# Substitutions in a minibinder for a Bclasvirinae minor tail protein

The starting design is an 80-residue, three-helix minibinder modelled against a minor tail protein from Bclasvirinae, possibly just one domain of it.

Target sequence: MASYDYALGFDAWTGPVEKLPPQPMEPLPPGPDATTDEQDRHVRALADHTDAKRKYEAELRKLTADDANWTEQRTPLGQNKAEAQEKVDEFAALHETNPLVKNVGLYRTPVVKWELVSD

Starting design: QSSLAEVFLSLLAKTLSVSPGDSYDEDEDYMQKIFDFYEKILGDEFSEEEQEEFREEARELLQEYRERREEYRRRYRAAQ

Here is the predicted structure of the unmutated complex.
Amino acid sequence: MASYDYALGFDAWTGPVEKLPPQPMEPLPPGPDATTDEQDRHVRALADHTDAKRKYEAELRKLTADDANWTEQRTPLGQNKAEAQEKVDEFAALHETNPLVKNVGLYRTPVVKWELVSD
Amino acid sequence: QSSLAEVFLSLLAKTLSVSPGDSYDEDEDYMQKIFDFYEKILGDEFSEEEQEEFREEARELLQEYRERREEYRRRYRAAQ
């Protein structure tokens, strides 16, 4: 019966960290003693954040659109398929919204078996 | 060829720059889950030395992230 070595596979973005735009920070809610004016400023800050986030996401899409800036990664996960699949599923869930990770999946290769040369 | 620890550290550093969460609490929880997963994977597959190197460098990255979040909170509240 054939045995396999399993691996977590994914593509990772290869660009330098300094080219990534900073994520817009979400406005903090006003304190419990906030005045009406402070509450109104918070509502405006939330709308401004929505616009900034939309622009940020568009910029990320441009940076990550070039397939040449991605590299395939493989991480060994051992020979137990069920345990390896659980780790792949966890990695996929953790990176579901991460634009710098894509194409997450389970990979395998047959375990190498050395054979005596005869004849 | 980068070691698997170097790959995860590079990915962690970049992910910290583009956090997918919509709030500071969600971003902190998300980053801790990422760190815990990578530490688990390294514990199963890497040498003791590689695990220790990852822990030291990853903690520094997470500490820098936390300090950046706290600085933003202080600045934001001072401006209110």

Helix 1 lies across the target's Phe10, Leu20 and Leu100. Helix 2 follows the target helix bearing Lys87, Glu90, Phe91, Leu94 and His95, while helix 3 meets the target loop from Met25 to Leu28.

All structures and binding outcomes here come from computational prediction, not measurement. Each round alters the baseline, the best design so far. Substituted residues always belong to the binder, and the residues they touch belong to the target.

## Round 1

Q: Lys14 hydrogen-bonds to the target's Trp13 and Gly15 backbone, Asp22 pairs with Lys53, and Tyr24 touches Met25 and Leu28. What does Lys14→Arg + Asp22→Leu + Tyr24→Val do?

A: The set is predicted to be tolerated, and the baseline stays. Arginine keeps the Gly15 bond, while the other two positions lose most of their contact, suggesting that those contacts are dispensable.

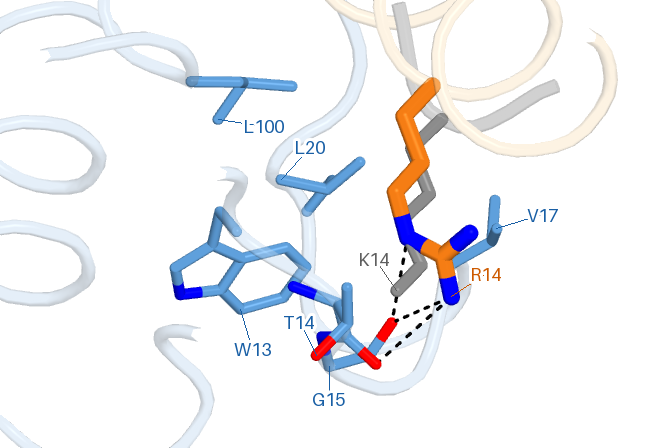
Lys14→Arg near target Trp13, Gly15 and Val17, with the old side chain gray, the new one orange and target residues blue. These views use one predicted model apiece and draw its polar contacts as dashes; some don't hold up in repeat predictions, and the text doesn't count them.

## Round 2

Q: Leu11 rests against target Phe10 and Val101, and Tyr38 touches Phe91 and hydrogen-bonds to His95. How does Leu11→Trp + Tyr38→Glu fare?

A: It ranks far lower, with no reliable binding arrangement. Tryptophan may crowd its site, or glutamate may suit the nonpolar Phe91 poorly.

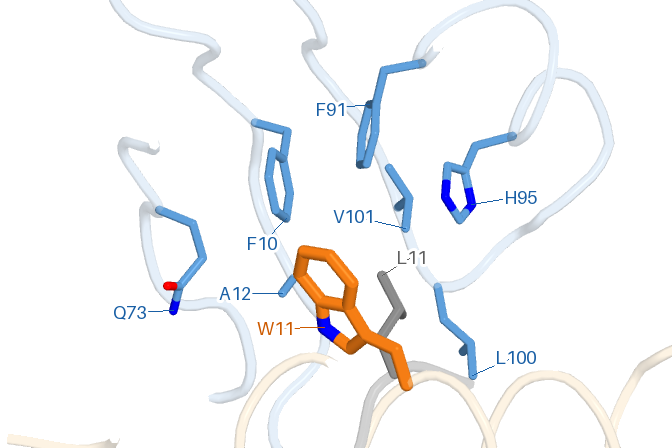
Leu11→Trp near target Phe10 and Val101.

## Round 3

Q: Phe37 spans target Lys87, Glu90, Phe91 and Leu94, while Tyr72 touches Met25 and bonds to the Glu26 backbone. What follows from Phe37→Leu + Tyr72→Phe?

A: The variant scores far below the baseline and cannot be placed with confidence. Losing either the broad ring or the hydrogen-bonding hydroxyl could be responsible.

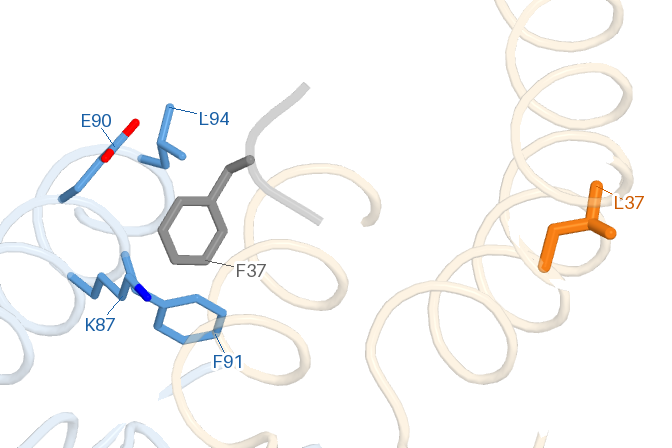
Phe37→Leu, overlaid on the earlier pose, near target Phe91 and Leu94.

## Round 4

Q: Val7 touches target Gln73, and Glu45 touches Pro76. What is the effect of Val7→Phe + Glu45→Arg?

A: The pair is predicted to stabilize the complex and becomes the baseline. Phenylalanine additionally reaches Phe10 and Ala12, and arginine donates a hydrogen bond to the Pro76 backbone. Either gain may outweigh the loss of the Phe8 contact with Thr75 and the Lys14 bond to Trp13.

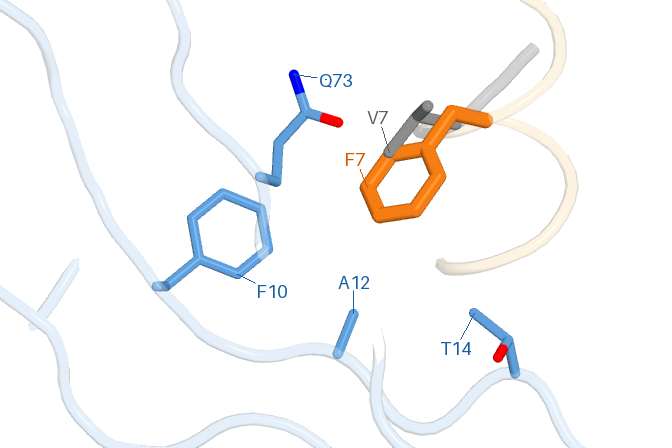
Val7→Phe near target Phe10, Ala12 and Gln73.

## Round 5

Q: Pro20 now only grazes target Lys53, and Ile41 brushes Leu8, Thr75, Leu77 and Lys87. Does Pro20→Phe + Ile41→Val matter?

A: It ranks level with the baseline and is not kept. The new ring meets Pro99 and valine stays marginal, so both sites appear peripheral.

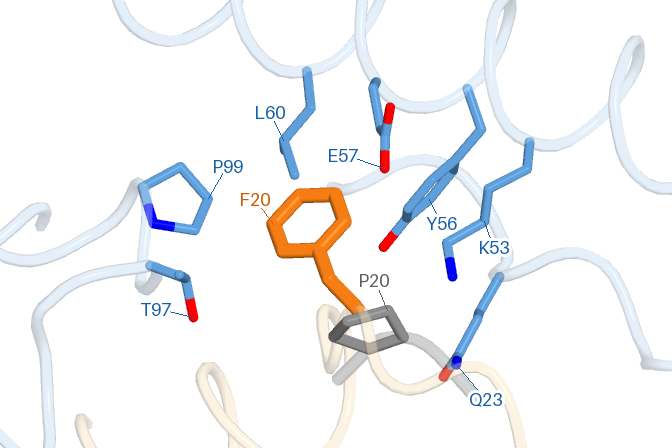
Pro20→Phe near target Lys53 and Pro99.

## Round 6

Q: Ala13 has no lasting contact, while Tyr30 lies against target Leu94 and bonds to its backbone. What about Ala13→Glu + Tyr30→Arg?

A: This scores above the baseline and replaces it. Glutamate leans against Val17, arginine only skims Leu94 and Thr97, and Lys14 regains its Trp13 bond. Better seating of helix 1 may explain the gain.

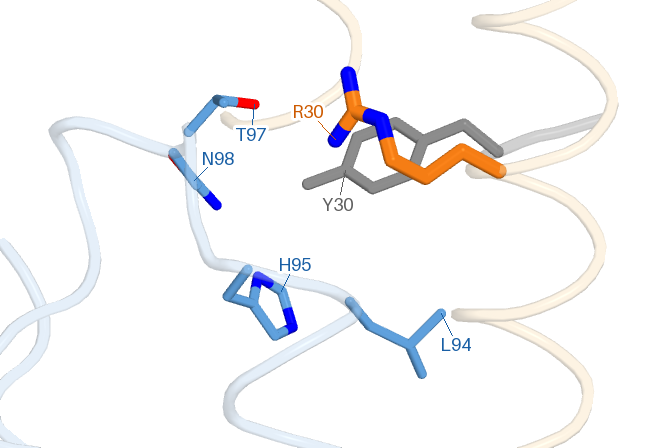
Tyr30→Arg near target Leu94 and Thr97.

## Round 7

Q: Thr15 hydrogen-bonds to target Asn98, Ile34 touches Leu94 and His95, and Lys40 pairs with Glu90. How does Thr15→Val + Ile34→Leu + Lys40→Arg rank?

A: It ranks lower. Leucine and arginine preserve their contacts, but valine lacks a hydroxyl to bond with Asn98, making it the likeliest cause.

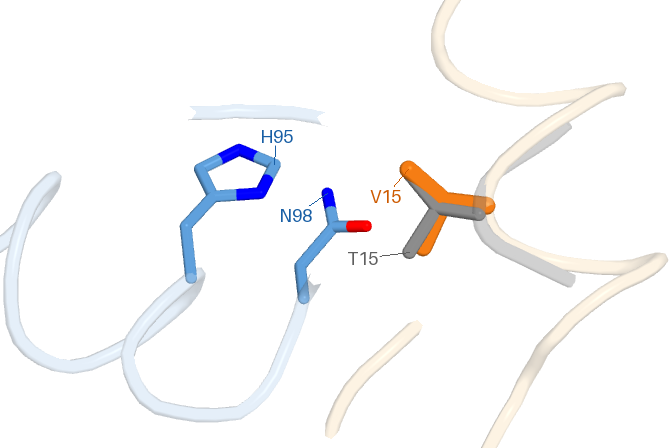
Thr15→Val near target His95 and Asn98.

## Round 8

Q: Val18 nestles among target Leu20, Pro99 and Leu100, and Tyr38 bonds to His95. What does Val18→Phe + Tyr38→Phe do?

A: The pair is predicted to be very damaging. Phe18 moves over to Tyr56 and Leu60, perhaps too large for valine's niche. Phe38 keeps Phe91 but loses the hydrogen bond.

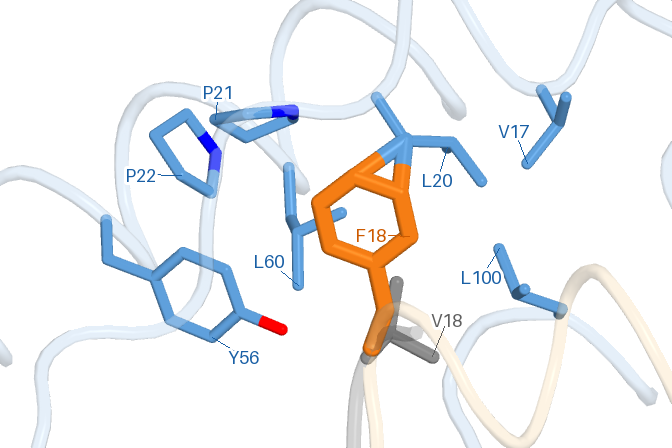
Val18→Phe near target Leu20, Tyr56 and Leu60.

## Round 9

Q: Tyr38 meets target Phe91 and His95, and Tyr76 covers Pro27 and Leu28. What happens with Tyr38→Arg + Tyr76→Arg?

A: The variant ranks far lower. Arg38 finds no lasting partner, Arg76 merely grazes Leu28 and Pro29, and helix 3 rearranges its contacts. Flexible, charged chains probably replace these rings poorly.

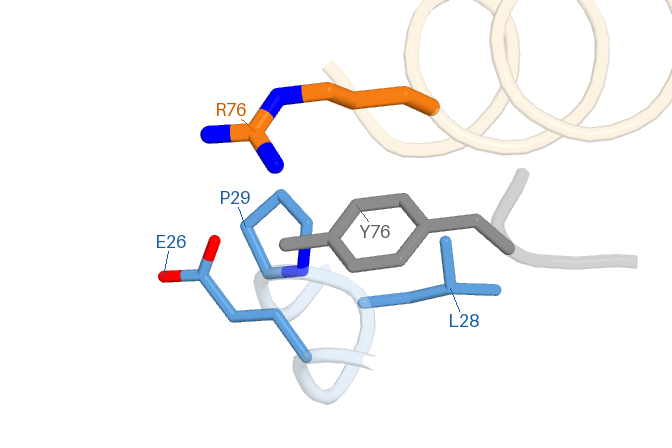
Tyr76→Arg near target Leu28 and Pro29, with the old binder overlaid on the new pose.

## Round 10

Q: Lys14 bonds to the target's Trp13 and Gly15 backbone, Val18 sits by Leu20, and Asp22 pairs with Lys53. How does Lys14→Pro + Val18→Tyr + Asp22→Asn fare?

A: It is predicted to destabilize the complex greatly. Both backbone bonds and the salt bridge vanish, Tyr18 trades Leu20 for Tyr56 and Leu60, and Phe7 loses its contacts. Proline and the bulky ring may together unseat helix 1.

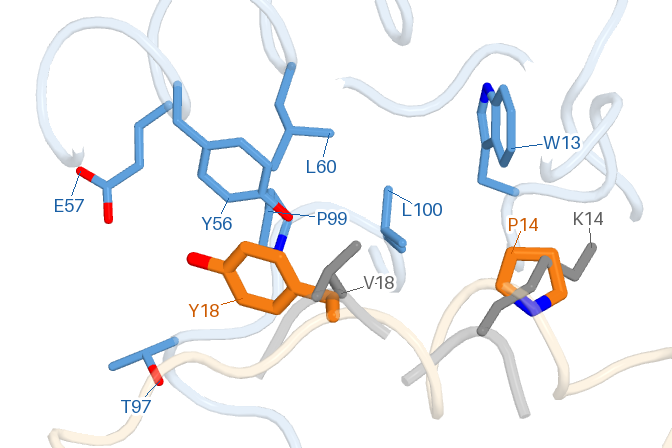
Val18→Tyr and Lys14→Pro near target Trp13, Tyr56 and Leu60.

## Round 11

Q: Neither Ser10 nor Gln32 holds a contact with the target. What comes of Ser10→Gly + Gln32→Glu?

A: The ranking is essentially unchanged, and the baseline stays. Both replacements also remain clear of the target, which probably explains why.

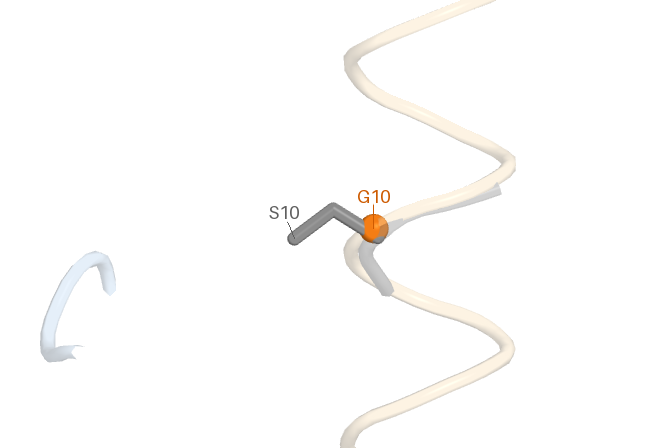
Ser10→Gly, with no target residue near enough to draw.

## Round 12

Q: Lys14 grips the target's Trp13 and Gly15 backbone, while Phe37 covers Leu8, Lys87, Glu90, Phe91 and Leu94. What does Lys14→Ile + Phe37→Gln do?

A: It scores far below the baseline. Isoleucine cannot supply lysine's bonds and touches only Leu100. Glutamine bonds to the Lys87 backbone but loses Leu8, and likely covers this patch less well.

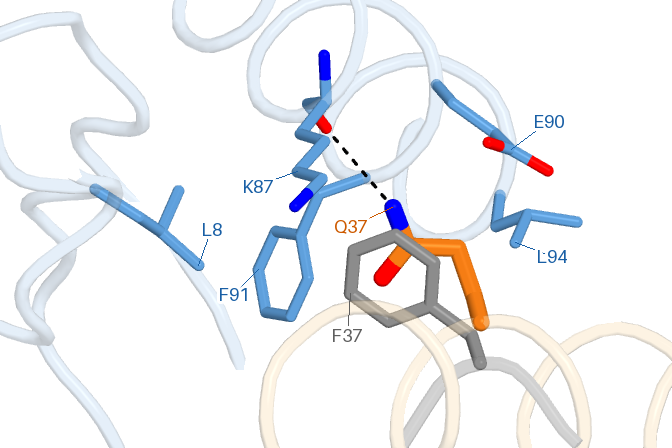
Phe37→Gln near target Leu8, Lys87, Phe91 and Leu94.

## Round 13

Q: Phe35, Leu62 and Ala78 make no sustained target contact. What is the effect of Phe35→Val + Leu62→Ile + Ala78→Leu?

A: The set is predicted to be advantageous and becomes the baseline. None of the new residues engages the target, and Tyr38 loses its Phe91 contact. The contacts do not explain the gain, though the binder's own packing may change.

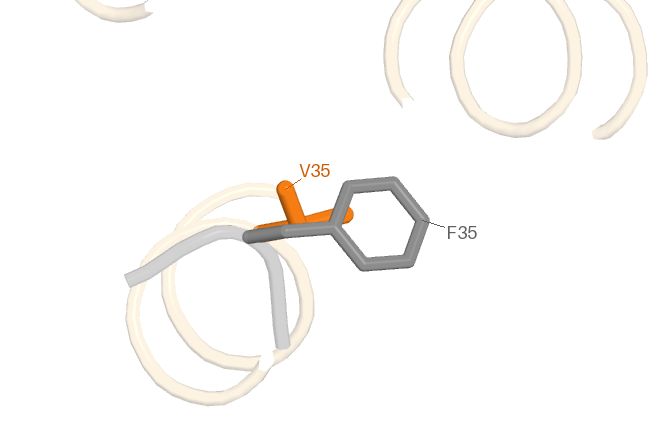
Phe35→Val, with no target residue near enough to draw.

## Round 14

Q: Val18 now touches target Leu20, Leu60, Pro99 and Leu100, Arg30 bonds to the Leu94 backbone, and Arg73 lies against Leu28. What about Val18→Asn + Arg30→His + Arg73→Phe?

A: This ranks lower. His30 and Phe73 keep their partners, although Tyr72 loses its Glu26 bond. Asparagine exchanges the nonpolar cluster for hydrogen bonds to Tyr56, probably a poor trade.

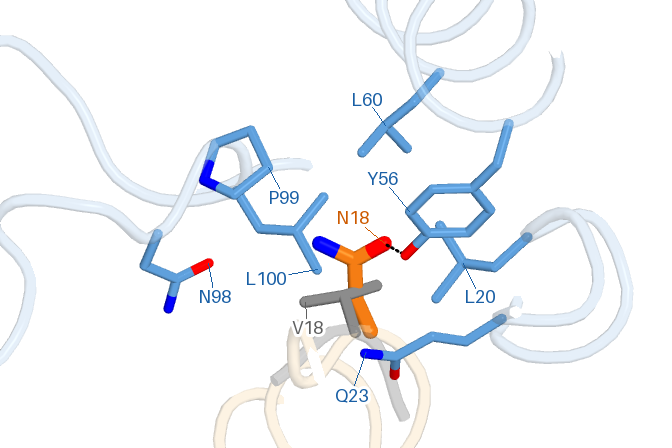
Val18→Asn near target Leu20, Tyr56 and Leu100.

## Round 15

Q: Ser17 skims target Val17, Leu20, Gln23 and Tyr56, while Val18 occupies the cluster around Leu100. How does Ser17→Leu + Val18→Pro fare?

A: A large destabilization is predicted. Leucine makes only faint contact, and proline leaves the cluster to brush Gln23 and Tyr56. It may also distort the end of helix 1.

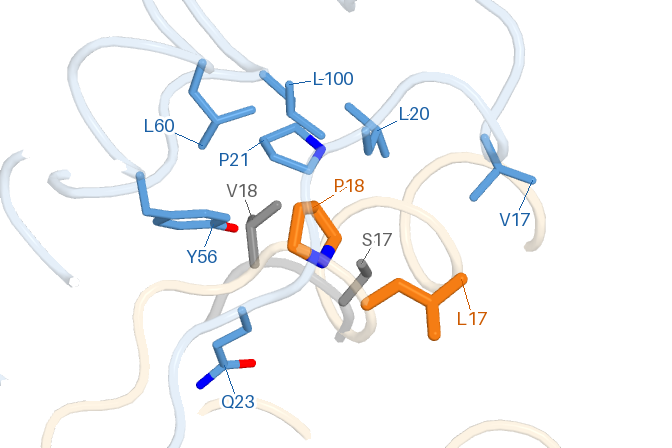
Val18→Pro and Ser17→Leu near target Val17, Leu20, Gln23 and Tyr56.

## Round 16

Q: Leu4 now grazes target Gln73 and Thr75, Leu11 touches Phe10 and Val101, and Ser17 skims Val17 and Leu20. What does Leu4→Met + Leu11→Ile + Ser17→Thr do?

A: It scores below the baseline. Methionine and threonine firm up their contacts, but isoleucine swaps Val101 for Ala12. Leucine's particular shape may matter here.

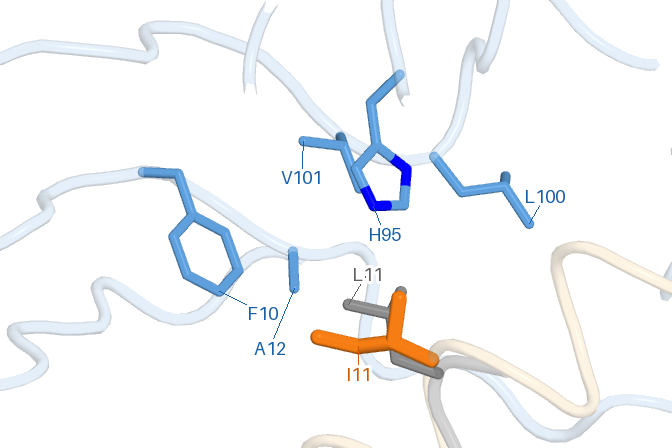
Leu11→Ile near target Phe10, Ala12 and Val101.

## Round 17

Q: Leu4 brushes target Gln73 and Thr75, Val18 sits among Leu20, Leu60, Pro99 and Leu100, and Lys33 grazes Leu94. What follows from Leu4→Ile + Val18→Glu + Lys33→Pro?

A: The variant ranks far lower and yields no dependable pose. A charge in the nonpolar cluster and a proline inside helix 2 are both plausible causes.

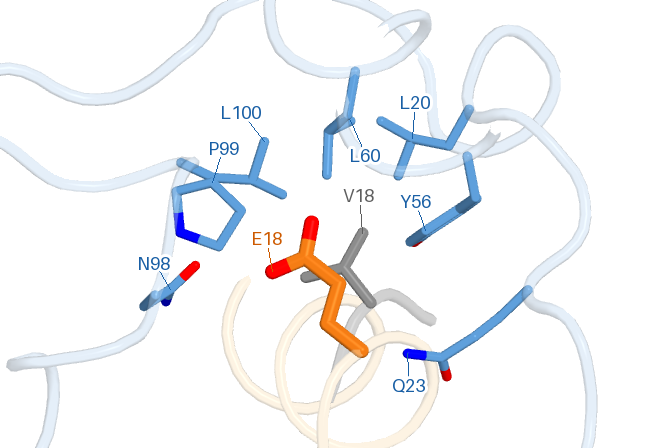
Val18→Glu, overlaid on the earlier pose, near target Leu20, Leu60 and Leu100.

## Round 18

Q: Lys14 bonds to the target's Trp13 and Gly15 backbone, and Arg73 touches Leu28. How does Lys14→Arg + Arg73→Tyr rank?

A: It ranks about level, so the baseline stays. Arginine bonds to the Thr14 and Gly15 backbone, and Tyr73 gains the Glu26 bond that Tyr72 loses. These look like even exchanges.

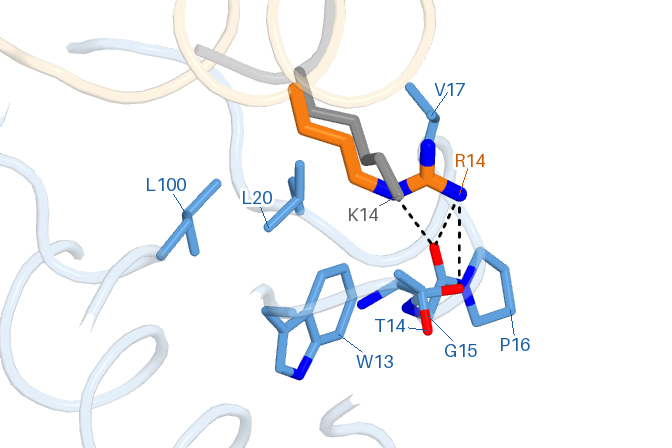
Lys14→Arg near target Trp13, Thr14 and Gly15.

## Round 19

Q: Glu13 leans on target Val17, and Lys14 bonds to the Trp13 and Gly15 backbone. What does Glu13→Ala + Lys14→Arg do?

A: The pair is predicted to be tolerated but is not adopted. Alanine loses Val17, while arginine keeps the Gly15 bond. Glu13 thus seems inessential, at least beside arginine.

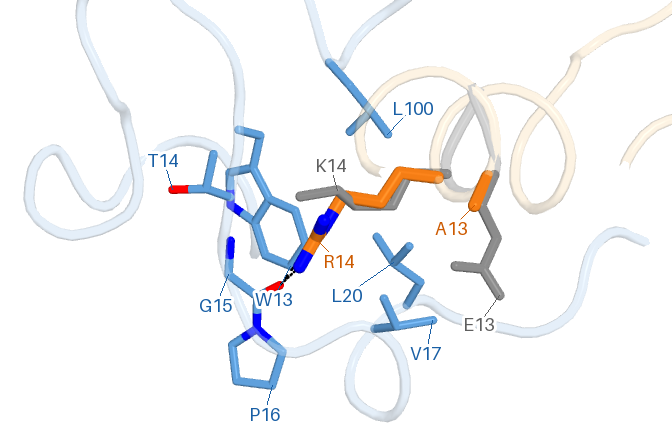
Lys14→Arg and Glu13→Ala near target Trp13, Gly15 and Val17.

## What this target wants from a binder

The best design comes from round 13 and ranks far higher than the start, with a confidently predicted interface. It carries Val7→Phe + Ala13→Glu + Tyr30→Arg + Phe35→Val + Glu45→Arg + Leu62→Ile + Ala78→Leu.

Final design: QSSLAEFFLSLLEKTLSVSPGDSYDEDEDRMQKIVDFYEKILGDRFSEEEQEEFREEARELIQEYRERREEYRRRYRLAQ

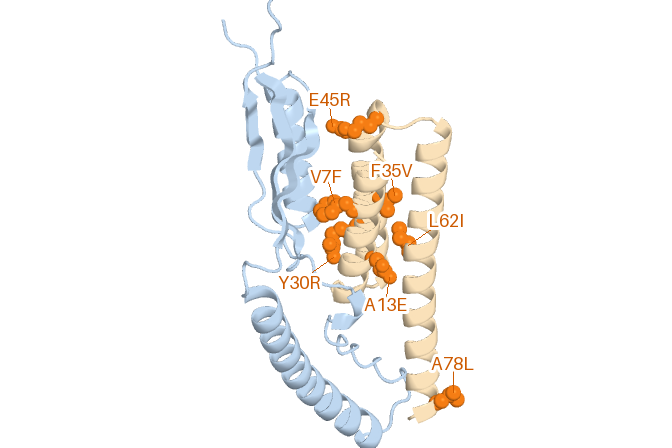
The final complex, with the target pale blue, the binder pale orange and side chains that differ from the start as orange spheres.

Because substitutions come in groups, each single-position preference is an inference. On helix 1, the predictions favor Phe7 and Leu11 against target Phe10, a long hydrogen-bond donor (lysine or arginine) at 14 for the backbone around Gly15, and Thr15 for Asn98. Position 18 appears to need a compact nonpolar side chain: every variant replacing its valine with an aromatic, polar, charged or proline residue ranks lower.

On helix 2, they favor Phe37 over target Phe91 and Leu94, Tyr38 bonding to His95, a positive charge at 40 facing Glu90, and Arg45 reaching the Pro76 backbone. On helix 3, they favor keeping Tyr72 and Tyr76 against the target loop from Met25 to Leu28.

The predictions argue against proline in the contacting helices, added bulk at 11 or 18, and giving up the ring at 37 or the tyrosine at 38.